The target is a bacterial protein-tyrosine-phosphatase.

Target sequence: MSQTNHQPIRVLFVCLGNICRSPLAEGVFRKLVDEAGLTAHFEIDSAGTGPWHVGEPADRRMQRTARRHGVDLSGHVARQLGREDLARYDHIYVMDRENLEDVLRLDRDGRFRHKVELFRTFDPEPGDGEVPDPYYGGERGFEEVYQIVERTARRLLEHLVSLYKLKETADLSR

Starting binder sequence: MKEIDKFIKKLEKLKDPTLEEILELIDEYKDGPDPKLWIAPKGEEFTLYVFNFETEETLSKSYPLKPGDEEEIKKKFYYR

Computed backbone of the complex, before any changes:
């Protein structure tokens, strides 16, 4: 029997604009969590380091790519990462090193550095350790980002299940 | 004086700056401690965003978008 008196594990995905990479990571990770029967164990969100797209939906091209893979981003509304997020979330996964630098600058006292790491660290095929920004790539760029995010999110979920000693349940029990 | 305040002061002294002049000003602060700077094209303008990590406030200012500017912005900045 799993232990249920634990607060949810709060996971935040962060990129620059919160319209491509981080909404996708949020959506993919949420889908994997739900499929594993672990919905009640996680609180999942995403945010952008910059304000440039606040209030916008996920990029239409990213939504189209995600939908082909059964991931629905249509409810996403871009928001900016704030200092309050650093306190609230248990794990903060950034898409690239510029995102990492920005998050660490927001953490003025250095109190939350232990929570922040590159998302792609969990990719079994890590490349340069970053999730590329697909914005100026064609349809191939969005599909490549999806593939990186999906396999990285699978390993991240395995990691967190092990770290928190979670027990999976059947999909139908949600 | 904070580096962001120096940047803003210099920016305000520019009269009708080109994208190139703004990018040159940004390069003076590229390796400095703050601020986060971003340029995005929007319609017939481009907008410079200046985010202050200390206050979490954003300043923005828009300028006319000239032919070629959008391509140059895309080369230099992530736009998401």
């Amino acid at each position: 029997m799993s232990q249920t008196n634990h607060q949810p594990i709060r996971v935040l995905f962060v990129c620059l604009g919160n319209i491509c990479r981080s909404p996708l990571a949020e959506g993919v990770f949420r889908k994997l969590v739900d499929e594993a029967g672990l919905t009640a164990h996680f609180e999942i969100d995403s945010a952008g380091t910059g304000p440039w797209h606040v209030g916008e939906p996920a990029d239409r091209r990213m939504q189209r790519t995600a939908r082909r893979h059964g991931v629905d981003l249509s409810g996403h509304v871009a928001r900016q990462l704030g200092r309050e997020d650093l306190a609230r979330y248990d794990h903060i996964y950034v898409m690239d090193r510029e995102n990492l630098e920005d998050v660490l600058r927001l953490d003025r006292d250095g109190r939350f550095r232990h929570k922040v790491e590159l998302f792609r660290t969990f990719d079994p095929e890590p490349g340069d350790g970053e999730v590329p920004d697909p914005y100026y790539g064609g349809e191939r760029g969005f599909e490549e980002v999806y593939q990186i995010v999906e396999r990285t999110a699978r390993r991240l979920l395995e990691h967190l299940v092990s770290l928190y000693k979670l027990k999976e349940t059947a999909d139908l029990s949600r | 004086m904070k580096e962001i305040d120096k940047f803003i002061k210099k920016l305000e002294k520019l009269k009708d700056p080109t994208l190139e002049e703004i990018l040159e000003l940004i390069d003076e602060y590229k390796d400095g401690p703050d601020p986060k700077l971003w340029i995005a094209p929007k319609g017939e303008e481009f907008t410079l965003y200046v985010f202050n990590f200390e206050t979490e406030e954003t300043l923005s200012k828009s300028y006319p978008l000239k032919p070629g500017d959008e391509e140059e912005i895309k080369k230099k900045f992530y736009y998401r």

All structures and changes in binding described here are computed predictions, not measurements.

The first candidate is the F53I, E54D and E56K variant of the starting binder. Predicted verdict: a greatly impaired binder. In the baseline, binder Phe53 rests against target Asp102, Arg105 and Leu106, and binder Glu56 forms a salt bridge with target Arg83. The candidate cannot be placed reliably. A lysine facing that arginine may be repelled, though the three swaps are not separated.

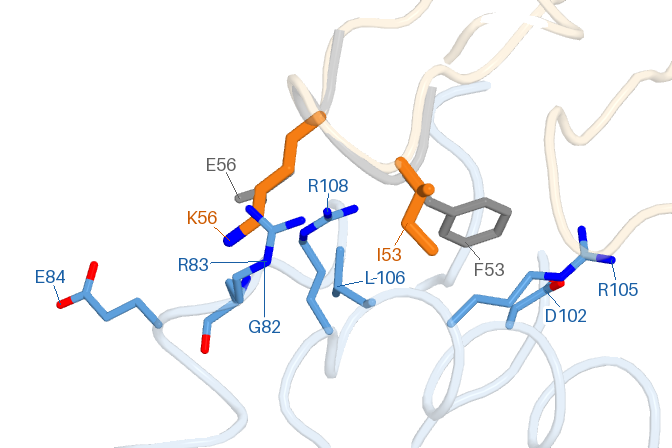
E56K and F53I laid onto the baseline pose near target Arg83, Asp102, Arg105 and Leu106, with old side chains gray, new ones orange and target residues blue. These views use one predicted model apiece and draw its polar contacts as dashes; a bond that most other predictions lack is treated as absent in the text.

The predicted effect of E54A with K74E, judged against the baseline, is neutral. Binder Ala54 keeps the backbone hydrogen bond to target Arg83 and the contact with target Arg108, so neither seems to need glutamate. Binder Glu74 gives up the lysine's contact with target Tyr136 at no apparent net cost. The swaps are not kept.

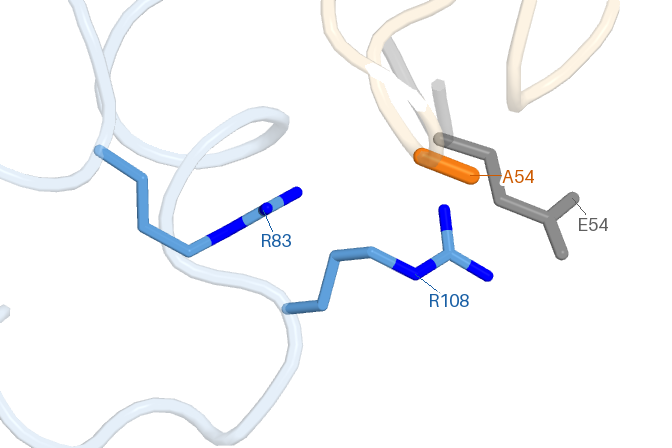
E54A beside target Arg83 and Arg108.

Under E56D and R80L, modelled binding is worse, and no dependable pose emerges. Binder Arg80 has no steady partner in the baseline, whereas binder Glu56 engages both the charge and the backbone of target Arg83. The shorter reach of aspartate is therefore the likelier cause.

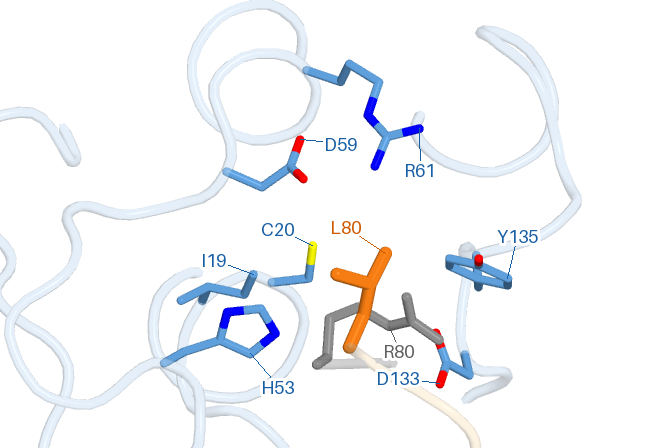
R80L near target Ile19, Cys20, His53 and Tyr135.

On this prediction, P33Q with K74A would make binding no different. Binder Gln33 gains a backbone hydrogen bond to target Arg105, where proline has no lasting contact, while binder Ala74 only grazes target Tyr136, against which the lysine lies. The gain and loss may cancel, or both may be minor. The baseline stays.

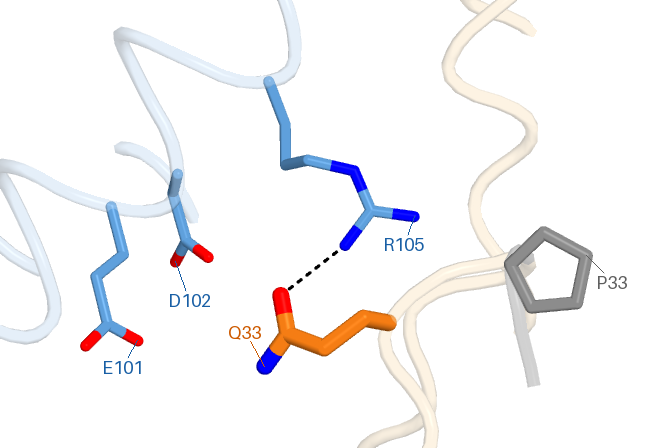
P33Q near target Glu101, Asp102 and Arg105, with the old binder laid onto the new pose.

For the E54Q and R80Y candidate, the computed verdict is an equivalent binder. Binder Gln54 retains the backbone bond to target Arg83 but leaves target Arg108. Binder Tyr80, unlike the arginine, settles against target Ile19, Cys20 and Tyr135 and hydrogen bonds to target Asp59 and Arg61. The contacts do not explain why this brings no gain, and neither swap is adopted.

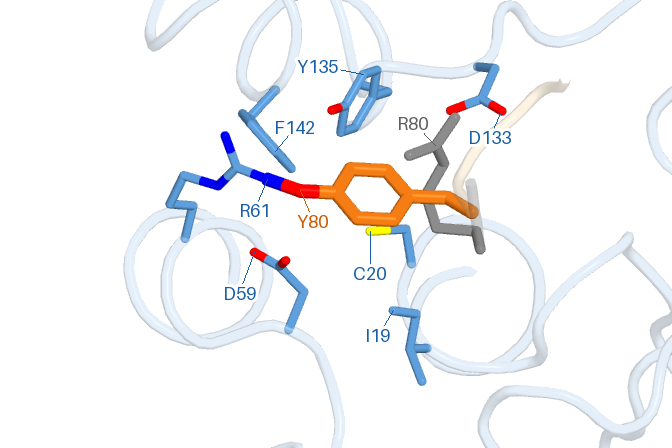
R80Y among target Ile19, Cys20, Asp59, Arg61 and Tyr135.

The expected effect of F53V, F77W and Y79F on binding is a large reduction, with no trustworthy pose. Valine is probably too small to cover target Asp102, Arg105 and Leu106 as binder Phe53 does. However, added bulk at binder position 77, or removal of the hydroxyl from binder Tyr79 beside target Tyr136, could also contribute.

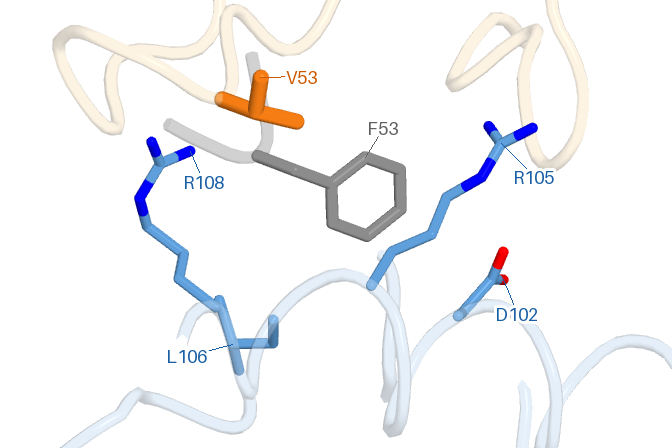
F53V laid onto the baseline pose near target Asp102, Arg105, Leu106 and Arg108.

With P35A and Y78P, predicted binding is better. Binder position 78 trades the tyrosine's contact with target Leu16 for a proline against target Tyr136, and binder Arg80 takes up the Leu16 contact. Proline rings sit well on aromatic faces and restrict the backbone, which may steady this terminal loop. Binder position 35 only brushes target Arg105 before and after. Both swaps enter the baseline.

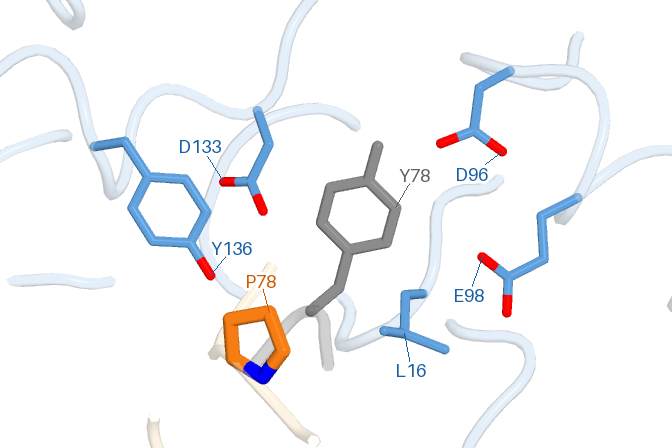
Y78P near target Leu16, Asp133 and Tyr136.

As modelled, W38N, A40V and E54D would make binding stronger. Binder Asn38 keeps the tryptophan's contact with target Trp52 but not with target Leu16, and binder Val40 now reaches Trp52 as well. Binder Asp54 holds the backbone bond to target Arg83 and forms a salt bridge with target Arg108, while binder Ala35 gains a backbone bond to target Arg105. Together these appear to outweigh the contacts lost by binder Lys42, Tyr49 and Tyr79 with target Trp52, Pro51 and His53, respectively. All three swaps are carried forward.

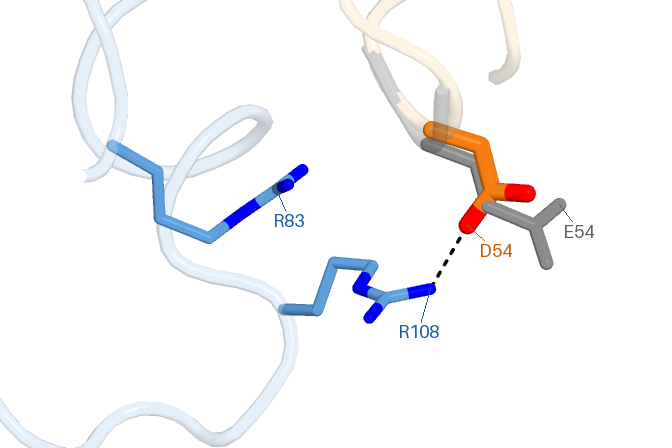
E54D beside target Arg83 and Arg108.

The next candidate carries P33K, Y49W and Y79P. Predicted verdict: an improved binder. Binder Trp49 spans target Pro51 and Trp52, where the smaller tyrosine meets only Trp52. Binder Pro79 replaces glancing contacts with a seat on target Tyr135 and Tyr136, perhaps positioning binder Arg80, which gains packing against target Leu16 and a salt bridge with target Glu98. Binder Lys33 lies along target Arg105, although the backbone bonds to that residue from binder positions 33 and 35 disappear. The three swaps join the baseline, their separate contributions unresolved.

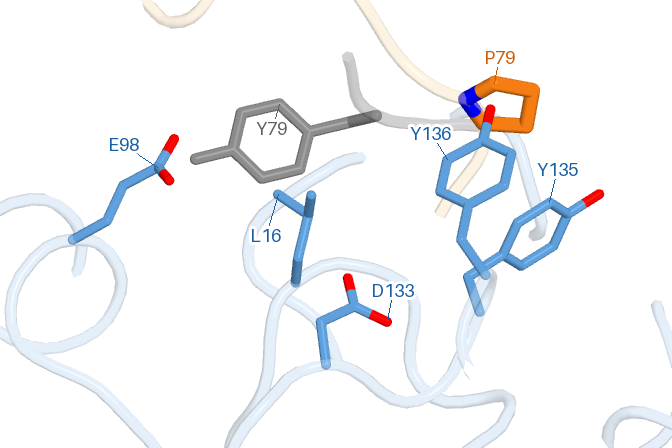
Y79P near target Glu98, Asp133, Tyr135 and Tyr136.

Judged against this baseline, the computed effect of A35M, P41V and L48I is neutral. Binder Met35 restores a backbone bond to target Arg105, but binder Pro79 slips off target Tyr136, possibly offsetting it. Binder positions 41 and 48 have no consistent contact in either form. None of the swaps is retained.

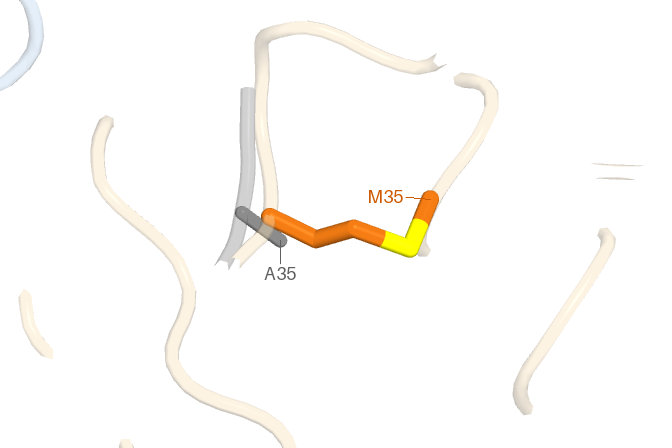
A35M, with no target residue close enough to be drawn.

Under A35V, K36P and P79G, binding is expected to be far worse, and the pose is unresolved. In the baseline, binder Lys36 lies against target Leu16 and Trp52 and pairs with target Glu98 and Asp102. Proline removes that charge and may distort the binder's first strand. Glycine also takes away the ring that meets target Tyr135 and Tyr136, so the loss could have several sources.

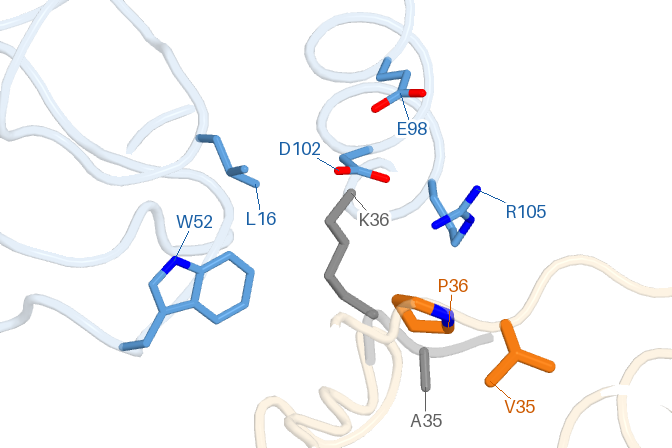
K36P and A35V near target Leu16, Trp52, Glu98, Asp102 and Arg105.

By this prediction, K33R with R80W would make binding weaker. Binder Trp80 contacts target His53, Tyr135 and Tyr136, but forfeits the arginine's salt bridges with target Glu98 and Asp133 and its backbone bond to His53. Binder Arg33 pairs with target Glu101 while sitting close to the like charge of target Arg105, and binder Asp54 loses its backbone bond to target Arg83. New packing, including some from binder Lys74 and Pro79, seems not to repay these polar losses.

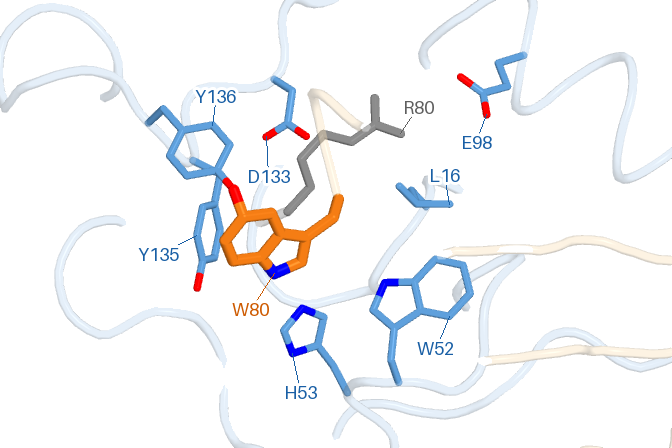
R80W among target His53, Glu98, Asp133, Tyr135 and Tyr136.

For F51D with E56D, the modelled verdict is a severely impaired binder, with no reliable placement. Binder Phe51 covers target Pro51, Gln80 and Leu106 in the baseline, and burying a carboxylate on this largely nonpolar patch is probably costly. Shortening binder Glu56 may also loosen its hold on target Arg83.

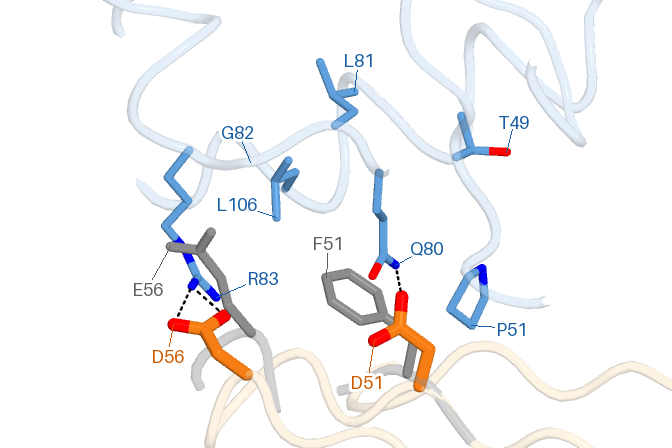
F51D and E56D near target Pro51, Gln80, Arg83 and Leu106.

The predicted effect of N38D, K74F and R80K is a large reduction in binding. Contacts at binder positions 38 and 74 look unchanged, but binder Lys80 keeps only target Leu16, losing target His53, Glu98 and Asp133. Binder Pro78, Pro79 and Asp54 also lose contacts. This suggests that positive charge alone cannot replace arginine's broad, hydrogen-bonding tip, though a new acid against target Trp52 may share the blame.

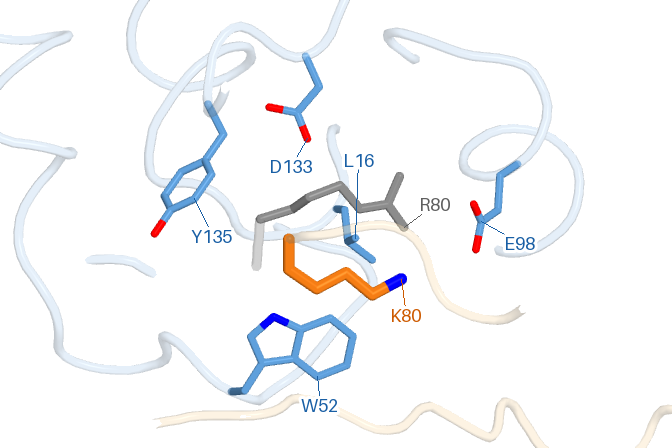
R80K near target Leu16, Glu98 and Asp133.

With N38Y, V40L and E56I, computed binding is worse. Binder Tyr38 and Leu40 stay on target Trp52, and the tyrosine adds target Leu16. Binder Ile56 still touches target Arg83 but can form neither the salt bridge nor the side-chain hydrogen bond of glutamate, a plausible source of the decline. Binder Asp54 and Arg80 lose their backbone bonds too, and binder Lys74 replaces Pro78 against target Tyr136.

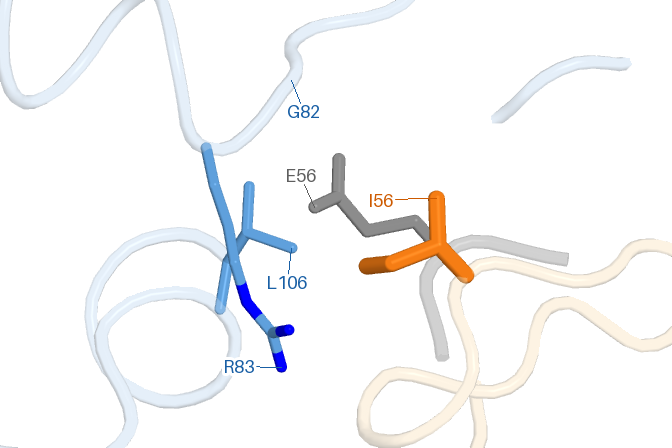
E56I beside target Gly82, Arg83 and Leu106.

As predicted here, K33E, K36R and F51W would make binding much weaker. Binder Arg36 adds a salt bridge with target Glu101 but leaves target Leu16 and Trp52. Binder Trp51 exchanges target Pro51 for Thr49 and Asp102, and binder Glu33 scarcely reaches target Arg105. Binder Gly32 gains a backbone bond to that arginine, while binder Arg80 loses its own to target His53. The larger side chains may fit poorly, but the contacts do not clearly account for so large a drop.

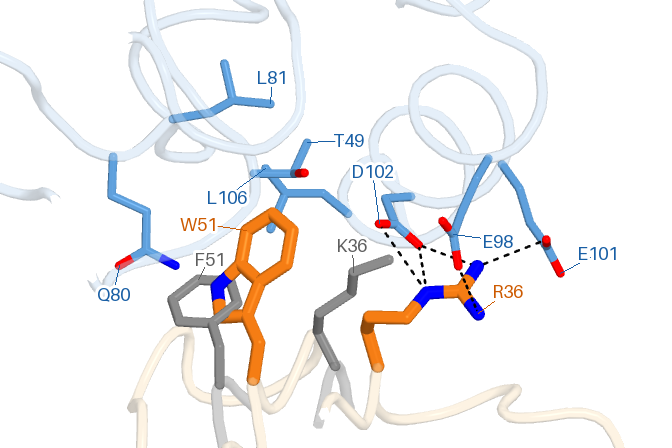
K36R and F51W near target Thr49, Gln80, Glu98, Glu101, Asp102 and Leu106.

Another candidate combines A35R, V40Y and E56L. Predicted verdict: a greatly impaired binder, for which no convincing pose is found. Leucine cannot reproduce the polar bonds of binder Glu56 to target Arg83. An arginine near target Arg105 and a bulky tyrosine beside target Trp52 could add repulsion and crowding.

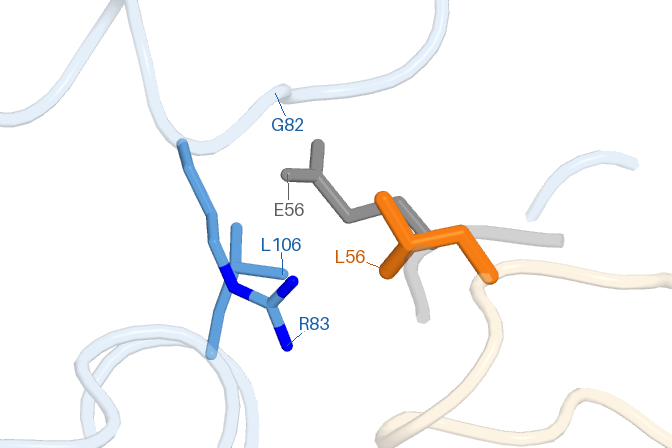
E56L beside target Gly82, Arg83 and Leu106.

The best design overall carries P33K, P35A, W38N, A40V, Y49W, E54D, Y78P and Y79P. It is predicted to bind far better than the starting binder, with a confidently modelled interface.

Final binder sequence: MKEIDKFIKKLEKLKDPTLEEILELIDEYKDGKDAKLNIVPKGEEFTLWVFNFDTEETLSKSYPLKPGDEEEIKKKFPPR

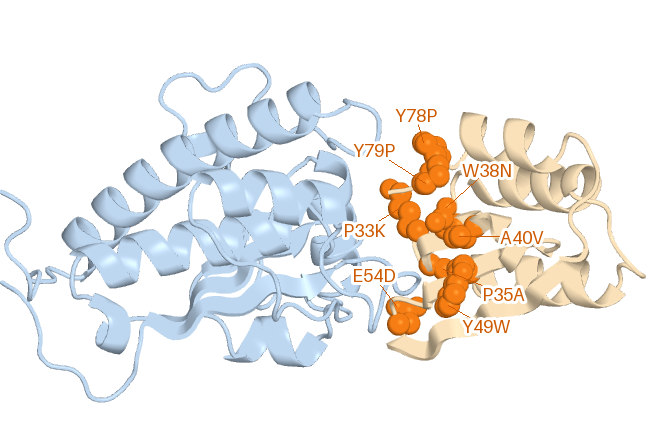
The whole final complex, with the target pale blue, the binder pale orange and the side chains that differ from the start as orange spheres.

The predictions favor a binder that covers the target's exposed nonpolar side chains and places well-fitted charges around them. Binder Phe51 and Phe53 meet target Leu106, while binder Trp49, Val40 and Asn38 gather on target Trp52. Binder Glu56 supplies an acid long enough to engage both the side chain and backbone of target Arg83, and binder Lys36 combines nonpolar contact with salt bridges to target Glu98 and Asp102. In the binder's tail, the favored arrangement is prolines at 78 and 79 against the target's Tyr135 and Tyr136 pair, followed by an arginine reaching target Glu98 and Asp133. Binder position 54, which bonds through its backbone, appears more tolerant, as does position 74.

The predictions disfavor replacing either phenylalanine, shortening binder Glu56 or removing its negative charge, and changing binder Lys36 or, once its salt bridges form, Arg80. Even swaps that preserve charge appear in weaker candidates, and extra contacts alone do not ensure a predicted gain. Because every candidate combines swaps, these preferences at single positions remain inferences.